The target is a putative quinol monooxygenase from Sphingobium.

Target sequence: MIARHYIIHARQGEEKSVKAGLVELVELARSTPGCRGIDLLHDLDNGCRFFFLETWESVEAHKSAVNPDASALLARLIPLFDGRPEAAYCGKVSTA

Starting nanobody binder, numbered sequentially along the chain: DVQLVESGGGLVQPGGSLRLSCAASGRPVSKYIMGWFRQAPGKEREFVVAILRDGVTSDAVSLEGRFTISRDNAKNTVYLQINSLRPEDTAVYYCASSDDPDYWLISDEDNYDYWGQGTLVTVSS

This is the structural model for those sequences.
Amino acid sequence: MIARHYIIHARQGEEKSVKAGLVELVELARSTPGCRGIDLLHDLDNGCRFFFLETWESVEAHKSAVNPDASALLARLIPLFDGRPEAAYCGKVSTA
Amino acid sequence: DVQLVESGGGLVQPGGSLRLSCAASGRPVSKYIMGWFRQAPGKEREFVVAILRDGVTSDAVSLEGRFTISRDNAKNTVYLQINSLRPEDTAVYYCASSDDPDYWLISDEDNYDYWGQGTLVTVSS
Repeated sequence: MIARHYIIHARQGEEKSVKAGLVELVELARSTPGCRGIDLLHDLDNGCRFFFLETWESVEAHKSAVNPDASALLARLIPLFDGRPEAAYCGKVSTA
Repeated sequence: DVQLVESGGGLVQPGGSLRLSCAASGRPVSKYIMGWFRQAPGKEREFVVAILRDGVTSDAVSLEGRFTISRDNAKNTVYLQINSLRPEDTAVYYCASSDDPDYWLISDEDNYDYWGQGTLVTVSS
């Protein structure tokens, strides 16, 4: 299992719209084959910043994923972001 | 190897339209993210529009929907339709392709692995 980690900044004034869209995206995307879960976090110190944390069976599962409804929603949300999202593939280093 | 060759650039009048082509070889355009970027004189290269593997498109908000991407899988070619041309649209237009299927990153030029040589569009002032 691996994580796909996104950091998103909403454009000023779009925070509520981005939050609502990301909540909807969680619901559409979490049923995608190979997806094991999604956590959406909101930065308590920066109201424009969100963390979209996906857990996948593998990097290959994430790269192969097809979900047209999620893709369509994401394409509408990207213009509301302030700049490009940061992204990483992450492996677990430590488990407590 | 992947090659992308843009064509269709030239001199156009303000308010006019132009269609650019990007002929691809070495990969099917239907299976990769394909995008258009542009670089105006003295400016950084900027995102214009992309088409995802599933056919969904996303464009830069600042371009007000005047730029439309499409693809012809049989010809392995991607198109950029530019409408209502303005002098500020004068730029070299680049076709690009990404190995990374990640839709979150379609506007980030660093996410594109293959680039064409560019085609110049000049809009008379």

All structures and binding outcomes described here are computational estimates, and none has been measured.

Trial 1 makes two swaps in the binder, p.Leu52Phe+p.Leu105Met. Leu52, in CDR2, only grazes the target's Ser71, while Leu105, in CDR3, rests on the target's Ala87. Predicted binding is stronger, and the pair becomes the baseline. Phe52 lies against the target's helical Ser71 and Ala75, and Met105 meets its Pro85. A broad ring plausibly covers these small side chains better than leucine does, although this trial cannot divide the credit.

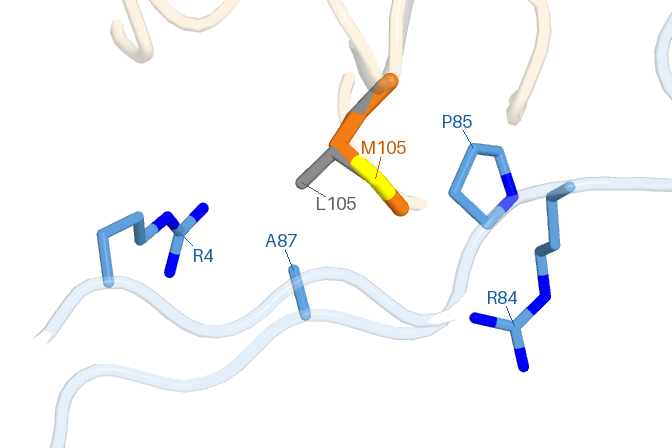
The p.Leu105Met swap near the target's Arg4, Arg84, Pro85 and Ala87, with the old side chain gray, the new one orange and target residues blue. These views use one predicted model apiece and draw its polar contacts as dashes; the text counts only contacts that most of the models share.

Trial 2 is p.Asp102Tyr, in CDR3. The aspartate forms a salt bridge with the target's Arg4 and both hydrogen-bonds to and packs against its Tyr6, two strand residues. Predicted binding is far weaker. No reliable pose emerges, perhaps because a bulky, neutral ring cannot replace a compact charged partner for arginine.

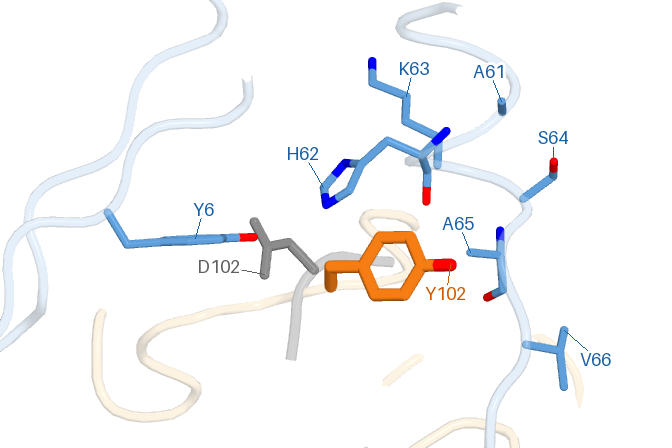
The p.Asp102Tyr variant laid onto the earlier pose, near the target's Tyr6, His62 and Lys63.

Trial 3, p.Pro101Ala+p.Asp102Gly, replaces the same aspartate along with the neighboring proline, which leans on the target's Lys63. The result is much weaker predicted binding. The binder's placement becomes uncertain. Both lost charge and a looser loop could contribute, and their effects cannot be separated here.

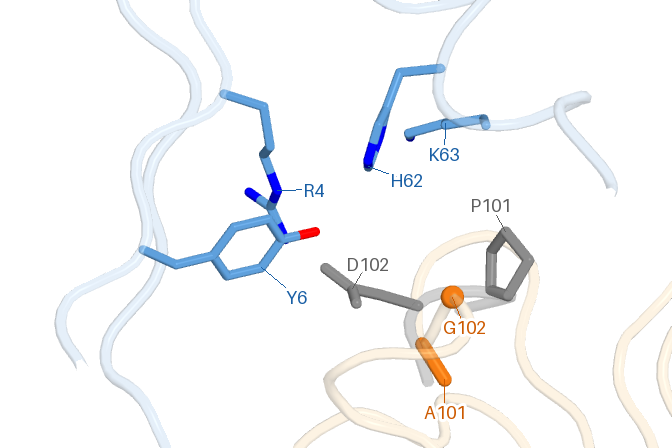
The p.Pro101Ala+p.Asp102Gly swaps beside the target's Arg4, Tyr6, His62 and Lys63.

Trial 4 is p.Asp100Ser, at a CDR3 position with no consistent target contact. Predicted binding weakens. Serine makes no lasting contact either, so the interface offers no explanation, though the aspartate might help shape the loop.

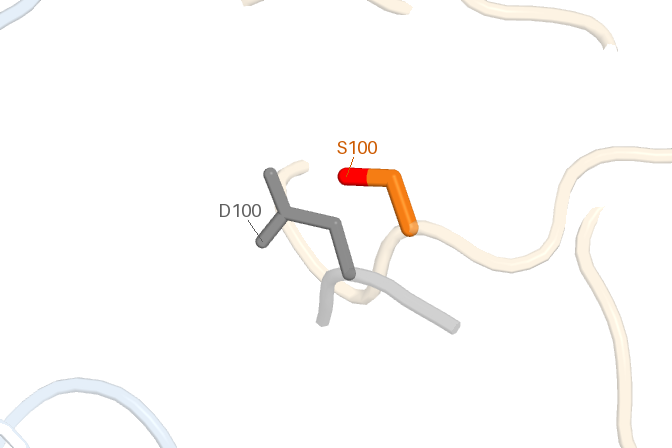
The p.Asp100Ser swap, with no target residue close enough to draw.

In trial 5, p.Asp102Glu lengthens the acid that engages the target's Arg4 and Tyr6 by one methylene group. Predicted binding is far weaker. Glutamate keeps both interactions with Tyr6, and the binder's Tyr103 gains contact with the target's Leu74, but the salt bridge disappears. Charge alone seems insufficient: the carboxylate probably has to sit at aspartate's reach.

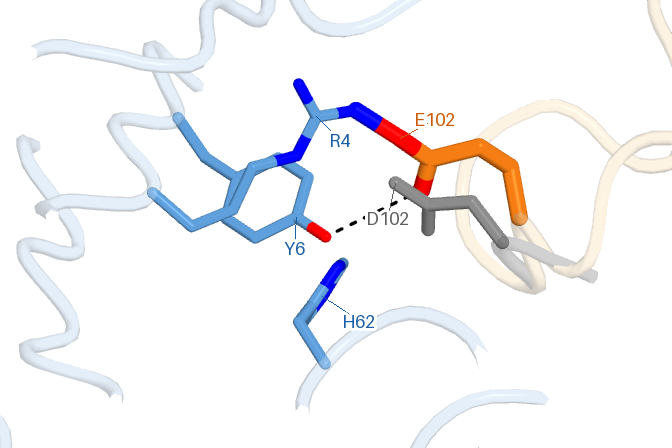
The p.Asp102Glu swap with the target's Arg4, Tyr6 and His62.

Trial 6, p.Asp102Asn, gives that partner of the target's Arg4 and Tyr6 a neutral amide of nearly the same size. Predicted binding falls steeply. No dependable pose is found. Together with the glutamate result, this suggests that the site needs both the short length and the negative charge.

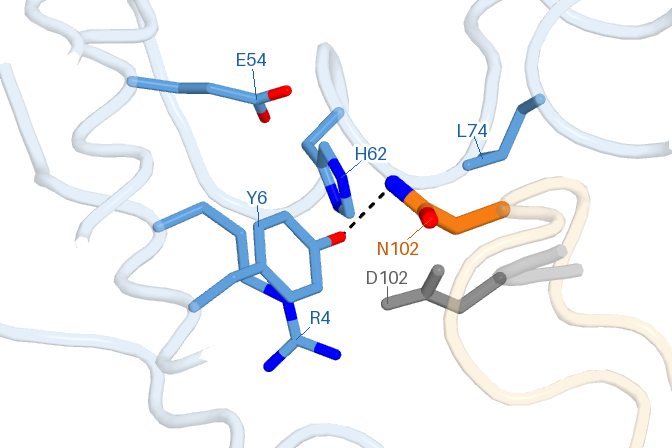
The p.Asp102Asn swap among the target's Arg4, Tyr6, Glu54, His62 and Leu74.

Trial 7 is p.Tyr103Trp, enlarging a CDR3 ring that packs against the target's Ser71. Predicted binding is essentially unchanged, so the baseline keeps tyrosine. Tryptophan retains that contact, hydrogen-bonds to the Ser71 backbone and reaches the target's Leu74. Elsewhere, the binder's Asp54 picks up the target's Pro68, while the binder's Phe52 loses the target's Ala75. The gains and the loss may simply cancel.

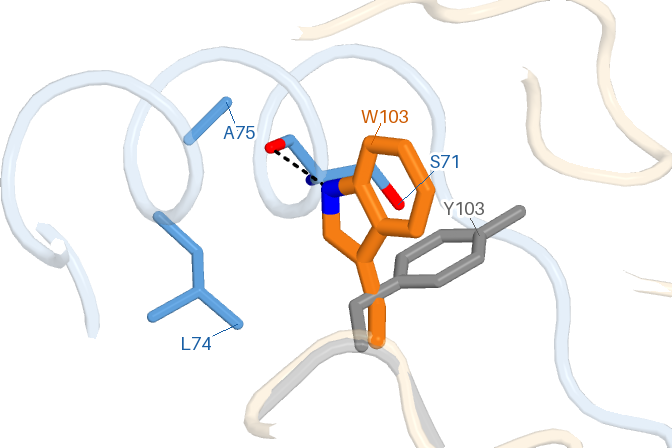
The p.Tyr103Trp swap beside the target's Ser71, Leu74 and Ala75.

Trial 8, p.Asn111His, alters a CDR3 residue that has no regular partner on the target. Predicted binding is stronger, and His111 joins the baseline. Histidine has no regular partner either, so the contacts leave this gain unexplained.

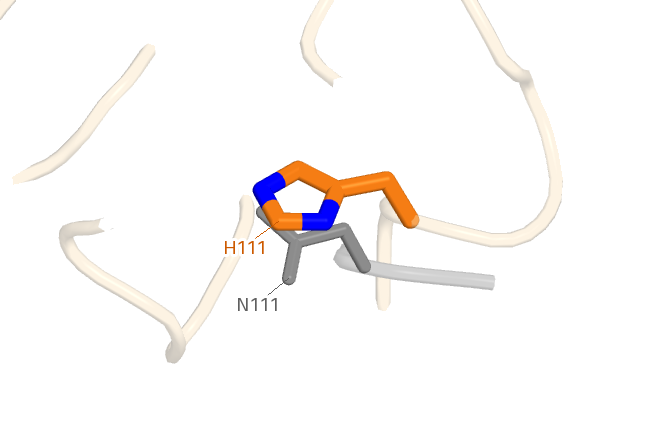
The p.Asn111His swap, with no target residue near enough to show.

Trial 9 combines p.Asp102Asn+p.Ile106Val. The aspartate binds the target's Arg4 and Tyr6, and the CDR3 isoleucine rests on the target's helical Ile78. The pair gives far weaker predicted binding. Asn102 preserves the Tyr6 interactions without the salt bridge, and the shorter Val106 scarcely reaches Ile78. Asparagine alone was already very costly, so valine's share is unknown.

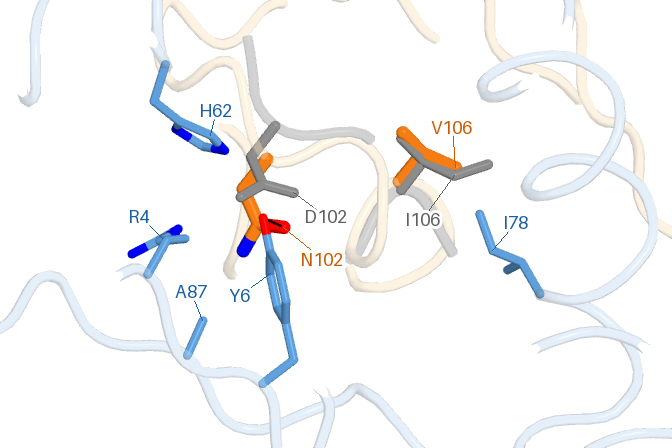
The p.Asp102Asn+p.Ile106Val swaps with the target's Arg4, Tyr6, His62, Ile78 and Ala87.

Trial 10 is p.Tyr103Pro, removing the aromatic ring that lies on the target's Ser71. Predicted binding strengthens, and proline is carried into the baseline. Pro103 packs against the target's Leu74 instead. Tryptophan also reached Leu74 without benefit, so that contact is unlikely to be the whole reason. Proline may also stiffen the backbone between the binder's Asp102 and Trp104, whose ring sits among several hydrophobic target residues.

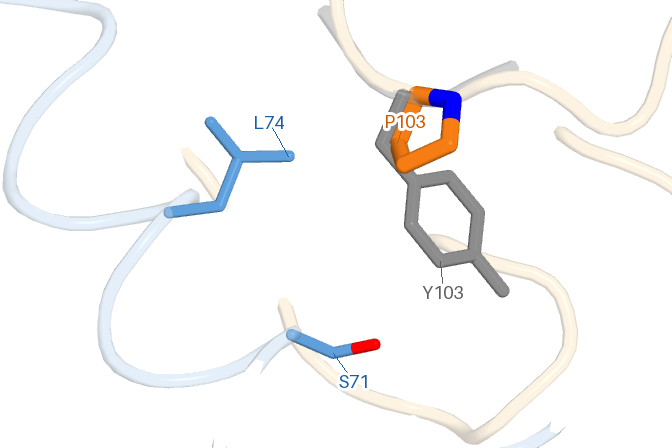
The p.Tyr103Pro swap next to the target's Ser71 and Leu74.

Trial 11, p.Pro101Asn, replaces the proline resting on the target's Lys63. Predicted binding is weaker. Asparagine finds no stable contact, although the binder's Met105 regains a contact with the target's Pro85 that comes and goes between models. Proline probably supplies both a nonpolar surface for the lysine's chain and a restrained backbone.

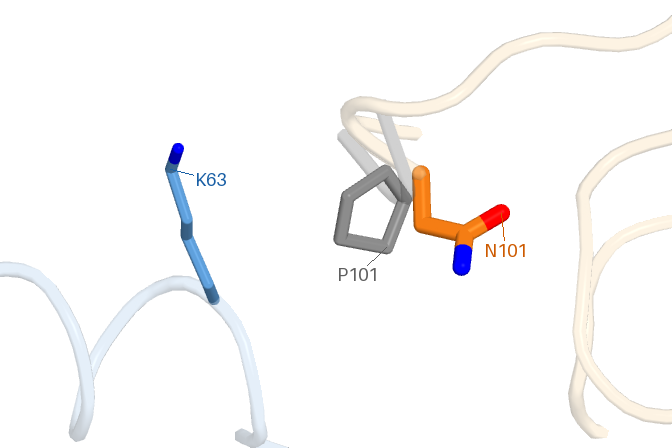
The p.Pro101Asn swap beside the target's Lys63.

Trial 12 is p.Ser58Ala+p.Pro101Asn. Ser58, in CDR2, touches the target's Ala75 and hydrogen-bonds to its backbone, while Pro101 lies on the target's Lys63. This time predicted binding is far weaker. Ala58 keeps the packing but loses the hydrogen bond, and Asn101 only brushes Lys63. New contacts from the binder's Arg53, Asp54 and Met105, to the target's Ala65 backbone, Pro68 and Pro85 respectively, do not compensate. Because the loss exceeds that of p.Pro101Asn alone, the serine hydroxyl likely matters.

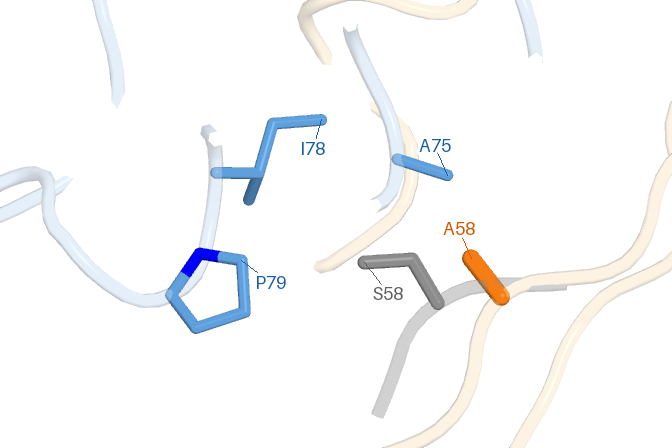
The p.Ser58Ala swap near the target's Ala75, Ile78 and Pro79.

In trial 13, p.Ile106Pro replaces the side chain packed against the target's Ile78. Predicted binding drops sharply. The complex has no trustworthy pose. Proline may both shorten the hydrophobic reach and impose a backbone shape that this part of the loop cannot accommodate.

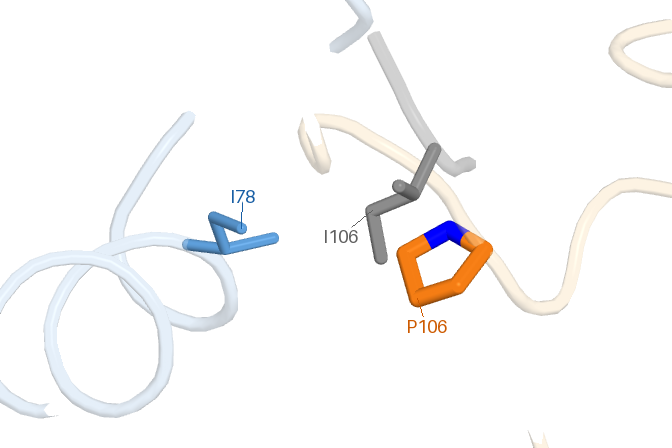
The p.Ile106Pro swap with the target's Ile78.

Trial 14 is p.Arg53Trp+p.Ile106Phe. Arg53, in CDR2, hydrogen-bonds to the backbone of the target's Lys63, and Ile106 meets the target's Ile78. Much weaker binding is predicted. Phe106 still touches Ile78, and the binder's Trp53 and Pro103 settle on the target's Ser71. However, the Lys63 bond is gone, as are the binder's hydrogen bonds from Asp54 to Ser71 and from Ser58 to Ala75, and its Val56 packing on Ser71. CDR2 appears to be unseated, though either swap could be responsible.

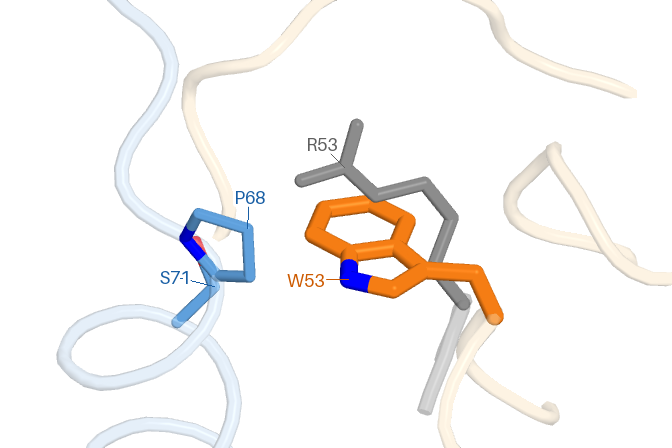
The p.Arg53Trp swap near the target's Pro68 and Ser71, with the old binder laid onto the new pose.

Trial 15, p.Phe52Leu, restores the binder's original residue in place of the ring lying on the target's Ser71 and Ala75. Predicted binding is weaker. Leucine hardly reaches Ser71 and misses Ala75, while the binder's Met105 again touches the target's Pro85. This isolates a contribution from phenylalanine, probably through its wider coverage of the helix.

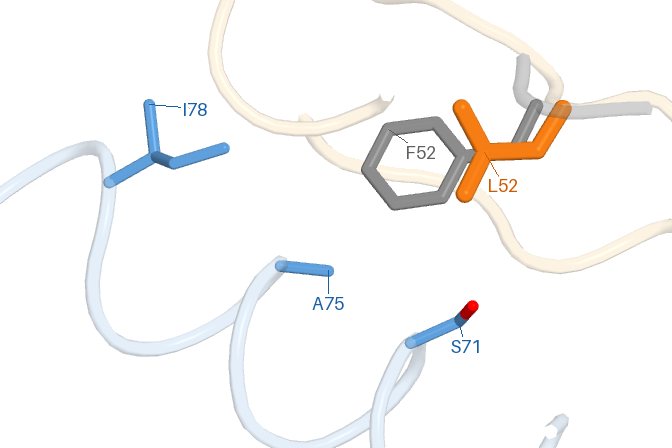
The p.Phe52Leu swap beside the target's Ser71, Ala75 and Ile78.

Trial 16 makes p.Arg53Trp alone, replacing the residue bonded to the target's Lys63 backbone. Predicted binding is far weaker. Tryptophan holds no consistent contact, and the binder's Asp54 again loses its hydrogen bond to the target's Ser71. A long, flexible donor seems to suit this spot better than a rigid ring. This swap could account for the loss in trial 14, leaving Phe106 unjudged.

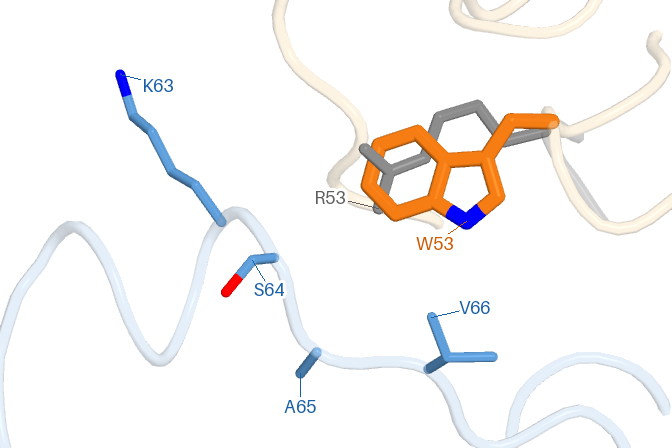
The p.Arg53Trp swap near the target's Lys63, Ser64, Ala65 and Val66.

Trial 17 is p.Pro101Tyr, at the proline that contacts the target's Lys63. Predicted binding weakens. Despite its size, tyrosine only skims the lysine, suggesting that proline's shape and rigidity count for more than added surface.

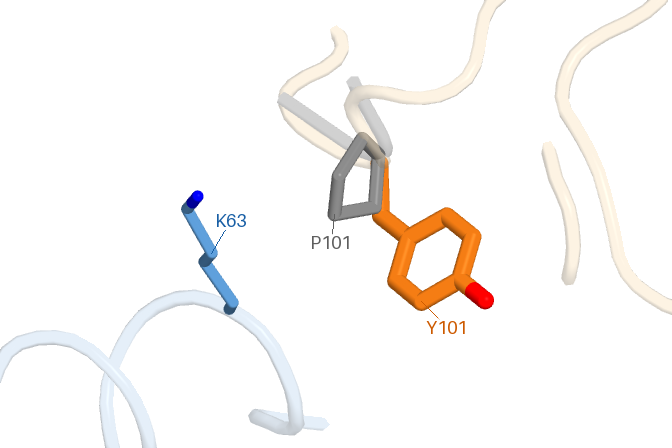
The p.Pro101Tyr swap with the target's Lys63.

Trial 18 pairs p.Pro101Asp+p.Asp108Glu. The proline rests on the target's Lys63, and Asp108, in CDR3, packs against and forms a salt bridge with the target's loop residue Arg84. The outcome is far weaker predicted binding. Asp101 makes only glancing contact with Lys63 despite its opposite charge, and Glu108 keeps the packing but loses the bridge. The binder's Arg53 gains a hydrogen bond to the target's Ala65 backbone, and its Met105 meets Pro85, without offsetting the loss. The longer acid may be misplaced, as at position 102, but neither swap is tested alone.

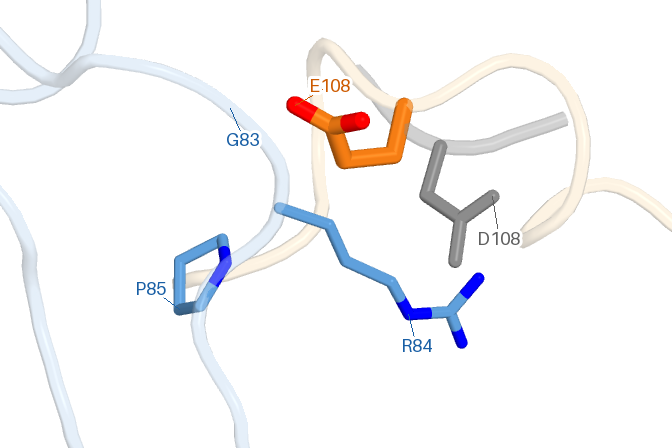
The p.Asp108Glu swap beside the target's Gly83, Arg84 and Pro85.

The best design is the baseline set in trial 10, carrying p.Leu52Phe+p.Tyr103Pro+p.Leu105Met+p.Asn111His. Its predicted binding is far stronger than that of the starting nanobody, and its interface is modelled with confidence.

Final sequence: DVQLVESGGGLVQPGGSLRLSCAASGRPVSKYIMGWFRQAPGKEREFVVAIFRDGVTSDAVSLEGRFTISRDNAKNTVYLQINSLRPEDTAVYYCASSDDPDPWMISDEDHYDYWGQGTLVTVSS

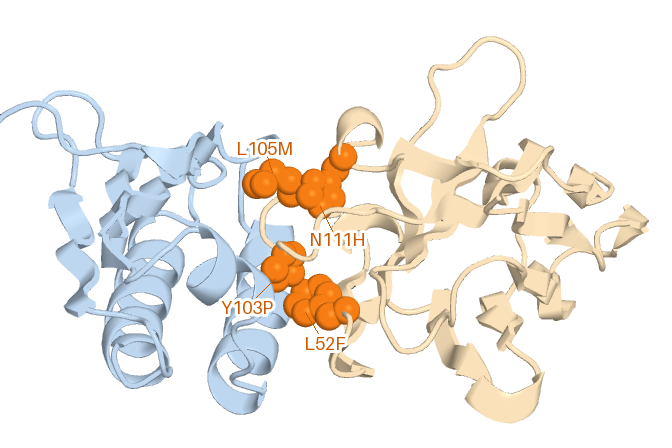
The whole final complex, with the target pale blue, the binder pale orange and the side chains that differ from the start as orange spheres.

For this target, the predictions favor a CDR3 that combines precisely placed acids with hydrophobic packing. The clearest requirement is the binder's Asp102, facing the target's Arg4 and Tyr6. The binder's Asp108 and Asp110 both form salt bridges with the target's Arg84 in the final model. The binder's Trp104, never varied, sits among the target's Tyr6, Ile8, Leu22, Leu25, Phe52, Leu74 and Phe81. Around it, the predictions favor prolines at 101 and 103, against the target's Lys63 and Leu74, and retaining Ile106 against its Ile78. The binder's Met105 ends up on the target's Ala87, with its own contribution unresolved. Asp100 and His111 are preferred in the binder for reasons the contacts do not reveal.

In CDR2, the predictions favor an aromatic ring at 52 over the target's Ser71 and Ala75, with Arg53, Asp54 and Ser58 hydrogen-bonding to the target's Lys63 backbone, Ser71 and Ala75 backbone respectively. The binder's Val56 and framework Val61 add packing on the same target helix. The changes to avoid, as modelled, are altering the length or charge of Asp102, replacing Pro101, and putting tryptophan at 53 or proline at 106. Added contacts alone are a poor guide when they come at the cost of an existing salt bridge or hydrogen bond.